Researcher: The target is a double zinc ribbon domain-containing protein from Eubacteriales.

Target sequence: MSHFPNIRDQLFHVPSQQVGTALGGCLTSNLVTVRFKKGPVLSIRLAELVPNKNQPCPHCGRQLKPDRDGVCKDCYTVLCPICQECKCTEAKMI

Starting minibinder: SPEEKLKKVIKKLREFIASLLNEGLVSFGQVSIQNGNPYVSLEVKSKEKLEKVKKKIKEELGIGKYELLEGEDYYLIFVNANKQ

The two are predicted to dock like this:
């Protein structure tokens, strides 16, 4: 994600597809301390996280959420099951 | 100076966290700065330990209000330490 999360923010870790809570971190190293809901406390790179928040689909307005709808591991787009697959599927490498 | 005052608070909070870890009351503790405010994040694995930690926050830090999140088998405590 492009902004450092606040303490207590709900986060989605895209490589592992897991939800966690922001406990703190280090701005200079871009590491976030995350308490995973089903797992340990780990230091996670900011770039591997997205906010676990509702967001509207840009095409149909359907409310999407990373932990419910999934996130593309390549482009980090929250998937809409109706309107579109992620943008990187069009560039298609396996 | 405000910077020296903040450094002293951070040191006190780190020592507080170290004591909780040494007593086995928390499984995790960290000091973080958010918008210039020092925060303590704690993880506690049982309700018995949670009650002891609550008492220590009040007695040692003088703080009676903080945020609590309950997970499946843990509790998270978030203390804003800028309120003295």
């Amino acid at each position: 994600m492009s902004h450092f999360p606040n303490i207590r923010d709900q986060l989605f870790h895209v490589p592992s597809q897991q939800v966690g809570t922001a406990l703190g971190g280090c701005l200079t190293s871009n590491l976030v301390t995350v308490r995973f809901k089903k797992g340990p406390v780990l230091s996670i790179r900011l770039a591997e996280l997205v906010p676990n928040k509702n967001q509207p689909c840009p095409h149909c307005g359907r409310q999407l959420k990373p932990d419910r709808d999934g996130v593309c591991k390549d482009c980090y787009t929250v998937l809409c099951p109706i309107c579109q697959e992620c943008k990187c599927t069009e560039a298609k490498m396996i | 100076s405000p910077e020296e005052k903040l450094k002293k608070v951070i040191k006190k909070l780190r020592e507080f966290i170290a004591s909780l870890l040494n007593e086995g009351l928390v499984s995790f503790g960290q000091v973080s700065i958010q918008n210039g405010n020092p925060y303590v994040s704690l993880e506690v694995k049982s309700k018995e330990k949670l009650e002891k930690v609550k008492k220590k926050i009040k007695e040692e830090l003088g703080i009676g209000k903080y945020e609590l999140l309950e997970g499946e088998d843990y509790y998270l405590i978030f203390v804003n330490a800028n309120k003295q």

Modeller: All structures and outcomes here are computed predictions, with no binding measurements behind them.

Researcher: If the binder were built with L69->E, would it beat the starting sequence at binding the target?

Modeller: Most likely, yes. On strand 3, L69 only grazes target R8 and T21, whereas glutamate forms a salt bridge with R8, which probably explains the gain. Binder E72 also settles against target K37. This candidate becomes the parent sequence.

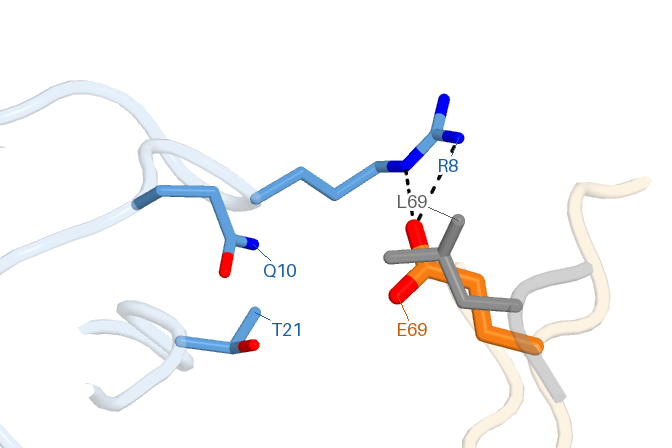
L69->E beside target R8, Q10 and T21, with the old side chain gray, the new one orange and target residues blue. Each close-up shows one of several predicted models, with close polar atoms joined by dashes; a bond that most other predictions lack is treated as absent in the text.

Researcher: Tell me what K45->R with F78->V does to affinity.

Modeller: It lowers predicted affinity sharply, leaving no reliable binding pose. In the parent sequence, loop residue K45 sits near the like-charged target R35, and F78 on strand 4 lies against target I7, R8 and L23. Arginine keeps the positive charge and valine removes the ring, but their effects can't be separated. Neither is kept.

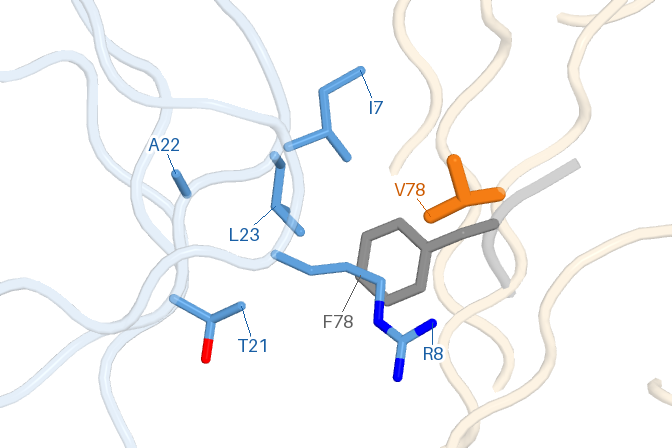
F78->V among target I7, R8 and L23.

Researcher: Does Q30->V leave the target bound more firmly?

Modeller: No, less firmly in the prediction, so it is dropped. Q30 on strand 1 hydrogen-bonds to target T33. Valine can't make that bond and seems too short to compensate, only brushing target L23. Binder E72 also loses target K37.

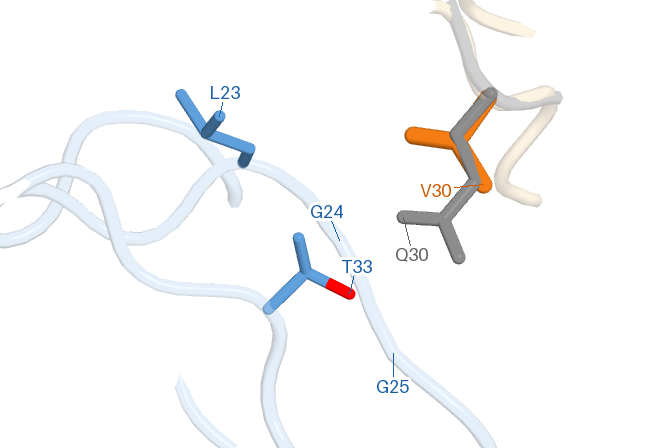
Q30->V near target L23, G24, G25 and T33.

Researcher: Would a V9->L candidate outdo the parent sequence?

Modeller: Probably not; they'd be about even. Neither side chain at this helix 1 position makes a lasting contact with the target. Binder E72 loses target K37 at no apparent cost. V9 stays.

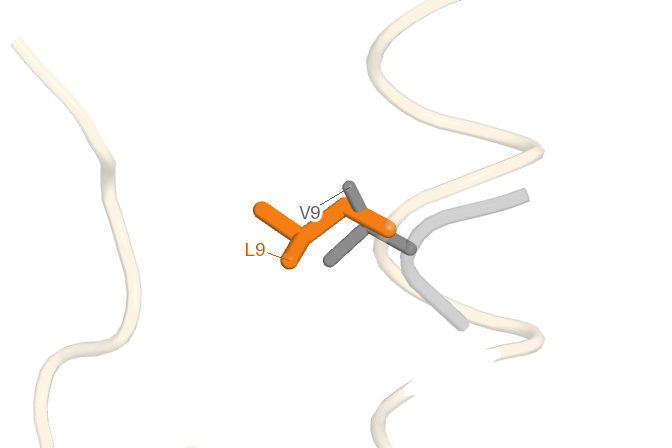
V9->L, with no target residue near enough to draw.

Researcher: What does Q30->M do to affinity?

Modeller: It raises predicted affinity. The hydrogen bond to target T33 gives way to packing against L23, G24 and T33, although binder E72 loses target K37. Methionine is nonpolar like valine, but its longer, flexible chain apparently reaches a surface that valine misses. M30 joins the parent sequence.

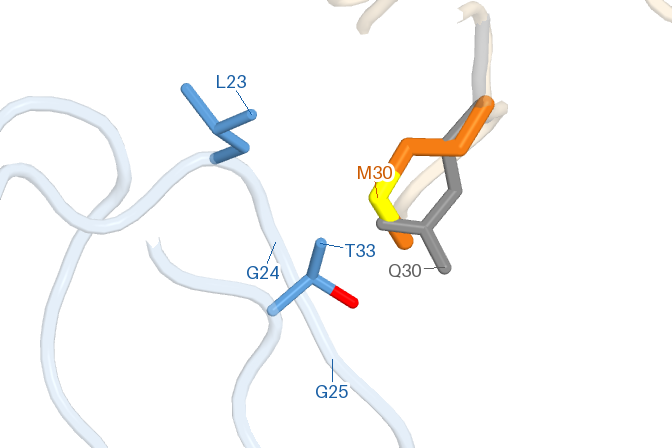
Q30->M beside target L23, G24, G25 and T33.

Researcher: I'm curious whether F78->W holds the target more firmly.

Modeller: No, far less firmly, as modelled. Tryptophan keeps the contacts with target I7, R8 and L23 and adds T21, but binder E69 loses its salt bridge to R8. The larger ring may disturb that arginine, so touching more of the target need not help. F78 stays.

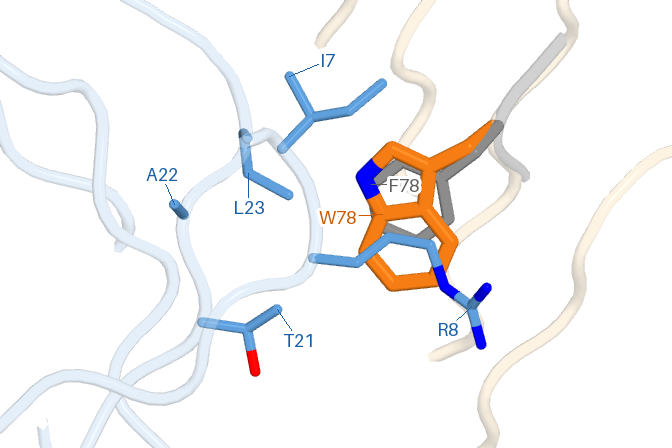
F78->W among target I7, R8, T21 and L23.

Researcher: Assuming E43->N and Y74->A were built together, would they beat the parent sequence?

Modeller: Probably not; the candidate would fall far short, and it is discarded. E43 on strand 2 forms a salt bridge with target R35, and loop residue Y74 rests against the same arginine. With both the charge and the ring gone, the binder can't be placed with confidence, though either loss could be responsible.

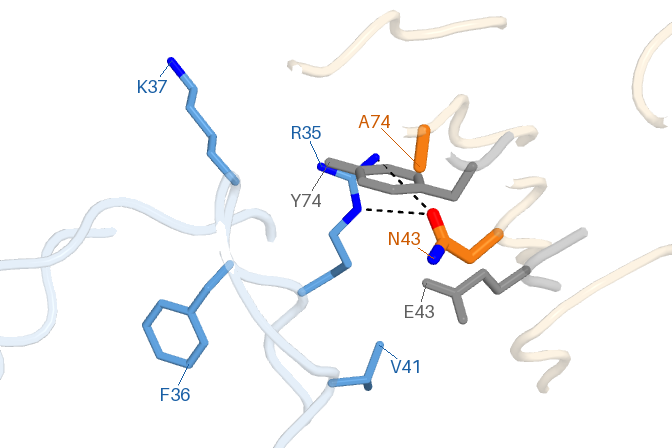
E43->N and Y74->A near target R35, F36, K37 and V41.

Researcher: Tell me what S32->F with E72->D does to affinity.

Modeller: It raises computed affinity, and both are carried forward. On strand 1, S32 only skims the target, while phenylalanine covers target F4, I7, G24, G25 and L27, a nonpolar patch whose glycines plausibly let a ring lie close. In the binder's loop, E72 grazes target K38, whereas D72 lies against K37 and forms a salt bridge with it. Binder M30 also trades target L23 for G25. Either substitution could supply the gain.

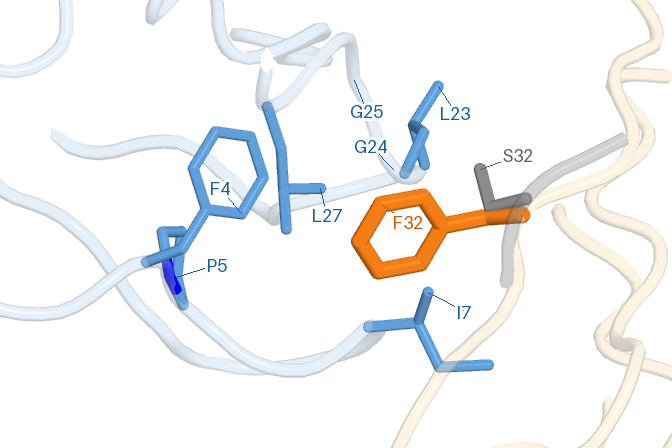
S32->F beside target F4, I7, G24, G25 and L27.

Researcher: Is the target bound more firmly with M30->F?

Modeller: No, predicted binding is much weaker. The ring keeps target G24 and G25 but loses T33, and binder F32 loses target L27. Two rigid rings side by side on the strand may crowd each other where methionine can adapt. M30 stays.

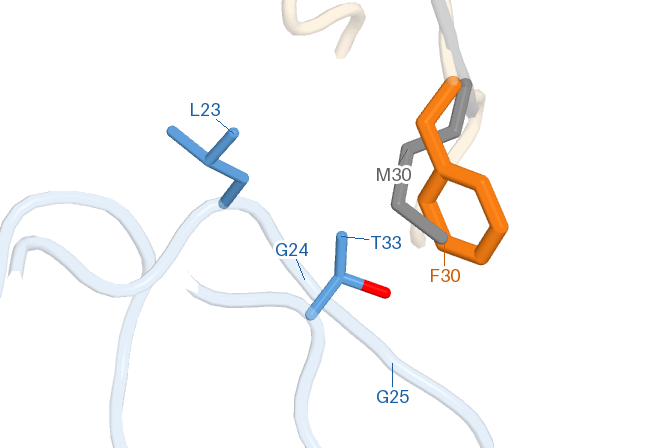
M30->F near target G24, G25 and T33.

Researcher: Would an E43->W candidate bind better than the parent sequence?

Modeller: Probably not; it would fall well behind, with no dependable placement on the target. Tryptophan removes the charge that pairs with target R35 and adds considerable bulk, and either could matter. E43 is retained.

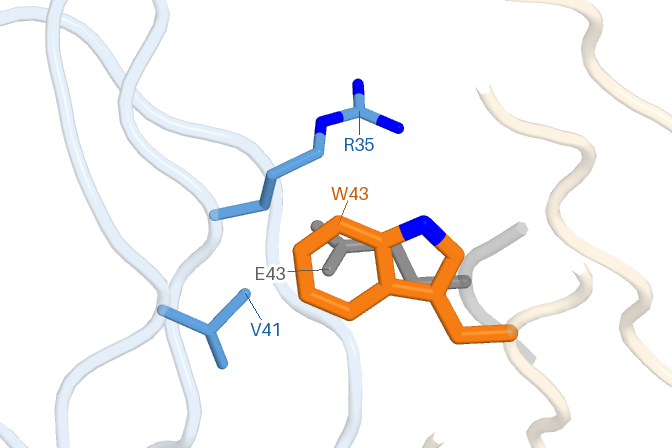
E43->W beside target R35 and V41.

Researcher: How does Q34->H with F78->E affect affinity?

Modeller: Expected affinity drops steeply, and no convincing complex emerges. Q34 on strand 1 touches target N6 and hydrogen-bonds to the backbone of I7, a geometry histidine may not match. Glutamate at binder position 78 would put a charge where the ring meets the nonpolar target I7 and L23. The blame can't be divided, and both are dropped.

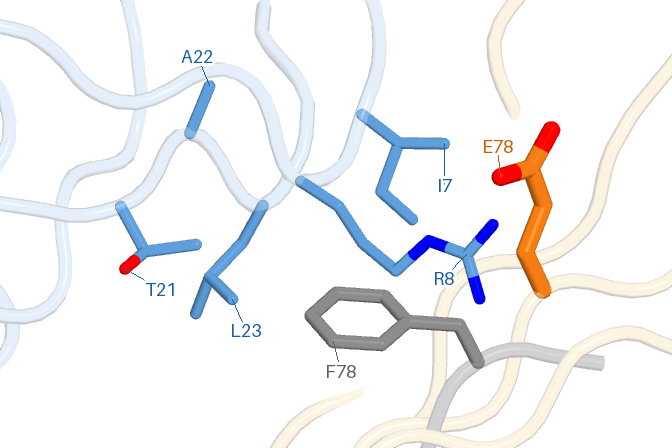
F78->E among target I7, R8 and L23.

Researcher: Does F32->Y give a firmer hold?

Modeller: No, about as firm in the prediction. Tyrosine keeps target G24 and G25 and adds a hydrogen bond to the backbone of P5, but gives up packing against F4, I7 and L27. The exchange seems to balance, and the parent sequence keeps F32.

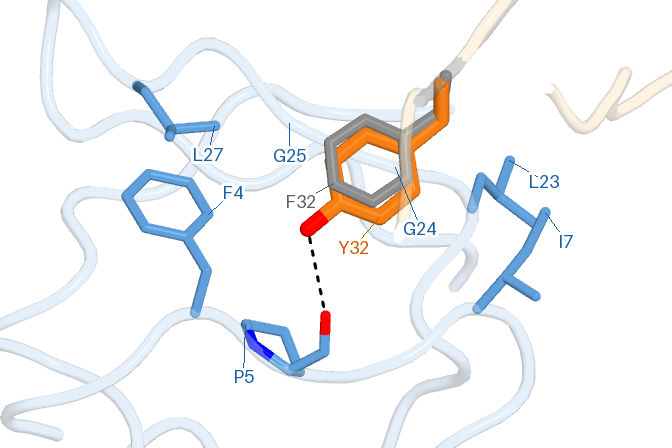
F32->Y near target F4, P5, I7, G24, G25 and L27.

Researcher: If E69->R were built, would it beat the parent sequence?

Modeller: Probably not; it would do far worse, and its position on the target is uncertain. E69 pairs with target R8, so reversing the charge presumably turns attraction into repulsion. E69 stays.

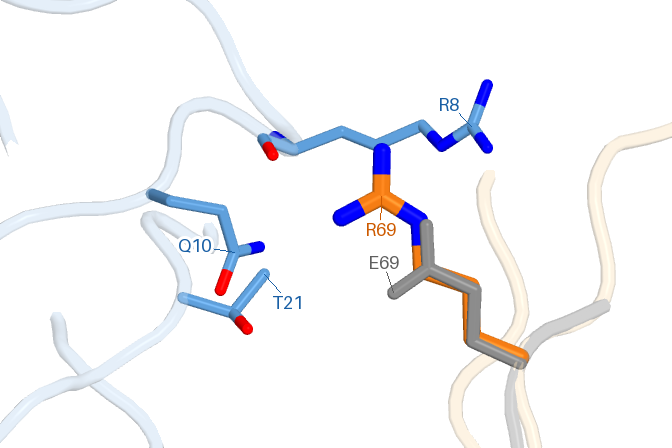
E69->R laid onto the parent sequence's pose, beside target R8, Q10 and T21.

Researcher: Tell me what Q34->H with L76->T does to affinity.

Modeller: It greatly lowers modelled affinity, with no trustworthy pose, so neither is kept. L76 on strand 4 nestles against target T21, L23 and R35, a space the smaller, polar threonine may fill poorly. The glutamine that bonds to target I7's backbone is also gone. Both candidates with H34 carry another substitution, so histidine's own effect is unresolved.

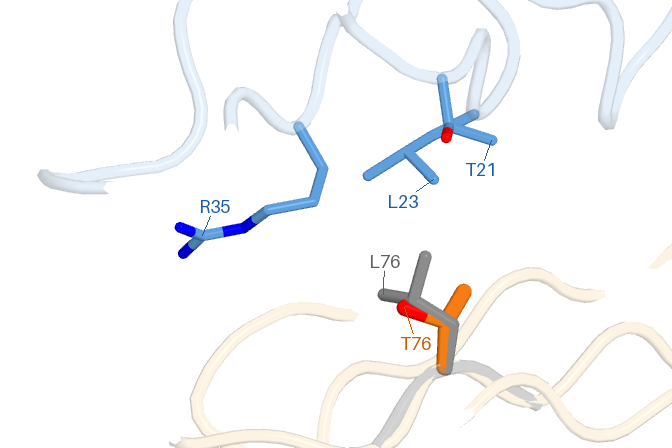
L76->T laid onto the parent sequence's pose, near target T21, L23 and R35.

Researcher: I'm curious whether S41->L leaves the target bound more firmly.

Modeller: No, it is predicted to bind far less firmly, with no clear docking arrangement. S41 on strand 2 sits against target L23 and hydrogen-bonds to its backbone. Leucine lacks the hydroxyl and is probably too large for so close an approach. S41 stays.

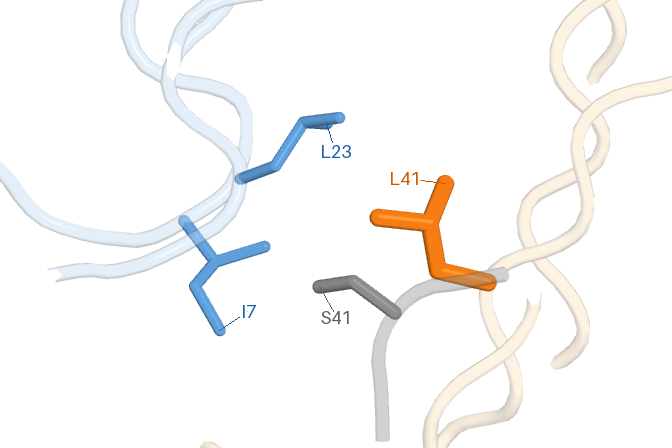
S41->L beside target I7 and L23.

Researcher: Would D72->E with D73->E outdo the parent sequence?

Modeller: Probably not; they'd be roughly level, so the parent sequence stands. D72 has a salt bridge to target K37 and D73 has no stable contact, while both glutamates merely brush target K38. Binder Y74 picks up target K37, and binder F32 loses target L27. The bridge looks dispensable, which hints that F32 drives the earlier joint gain, though the substitution at 73 clouds that comparison.

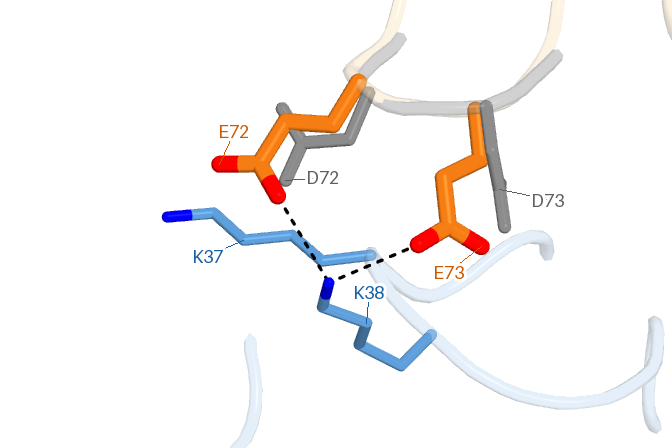
D72->E and D73->E near target K37 and K38.

Researcher: What does F32->Q do to affinity?

Modeller: It lowers predicted affinity. Glutamine keeps target I7 and G24 and hydrogen-bonds to the backbone of G25, but loses F4 and L27. Binder M30 also comes away from target G25 and T33, while binder Q34 gains packing against target I7. The new contacts apparently can't replace an aromatic face, so F32 stays.

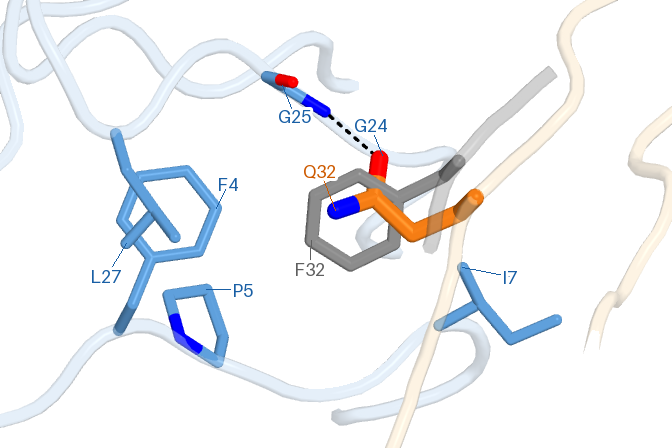
F32->Q among target F4, I7, G24, G25 and L27.

Researcher: Is the target held more firmly with E69->T?

Modeller: No, less firmly, as computed. Threonine only just reaches target R8, and the salt bridge is lost. Binder E43 gains packing against target R35, D73 gains a salt bridge to it, and binder M30 trades target G25 for L23, but these seemingly don't compensate. E69 stays.

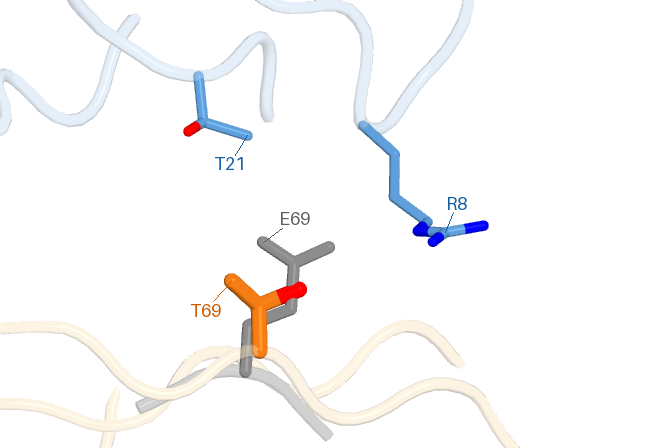
E69->T beside target R8 and T21.

Researcher: Which design comes out best overall?

Modeller: The one carrying Q30->M, S32->F, L69->E and E72->D. It is predicted to bind far better than the starting sequence, with a confidently modelled interface.

Its sequence: SPEEKLKKVIKKLREFIASLLNEGLVSFGMVFIQNGNPYVSLEVKSKEKLEKVKKKIKEELGIGKYELEEGDDYYLIFVNANKQ

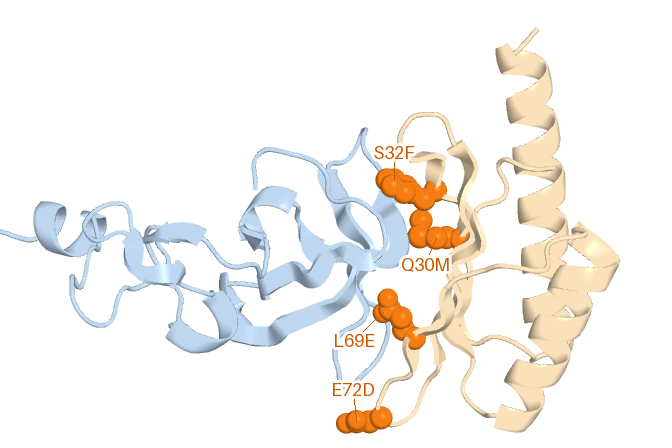
The whole final complex, with the target pale blue, the binder pale orange and side chains that differ from the start as orange spheres.

Researcher: What does this target want from a binder?

Modeller: The predictions favor a sheet with a closely fitted nonpolar face and acidic residues around it. On the binder, that means an aromatic ring at 32, phenylalanine or tyrosine, over target G24 and G25; a flexible methionine at 30 reaching target T33; and phenylalanine at 78 against target I7, R8 and L23. Binder F28, Y39, Y74 and L76 add packing, though none is tested alone. The small S41 and the longer Q34 supply hydrogen bonds to the target's backbone.

For charge, they favor glutamate at binder 69, joining E67 at target R8, and at binder 43, facing target R35. The salt bridge to target K37 appears optional.

They argue against larger side chains at binder 41 and 78, valine or phenylalanine at 30, glutamine in place of the ring at 32, and giving up the acid at 43 or 69, especially for arginine at 69.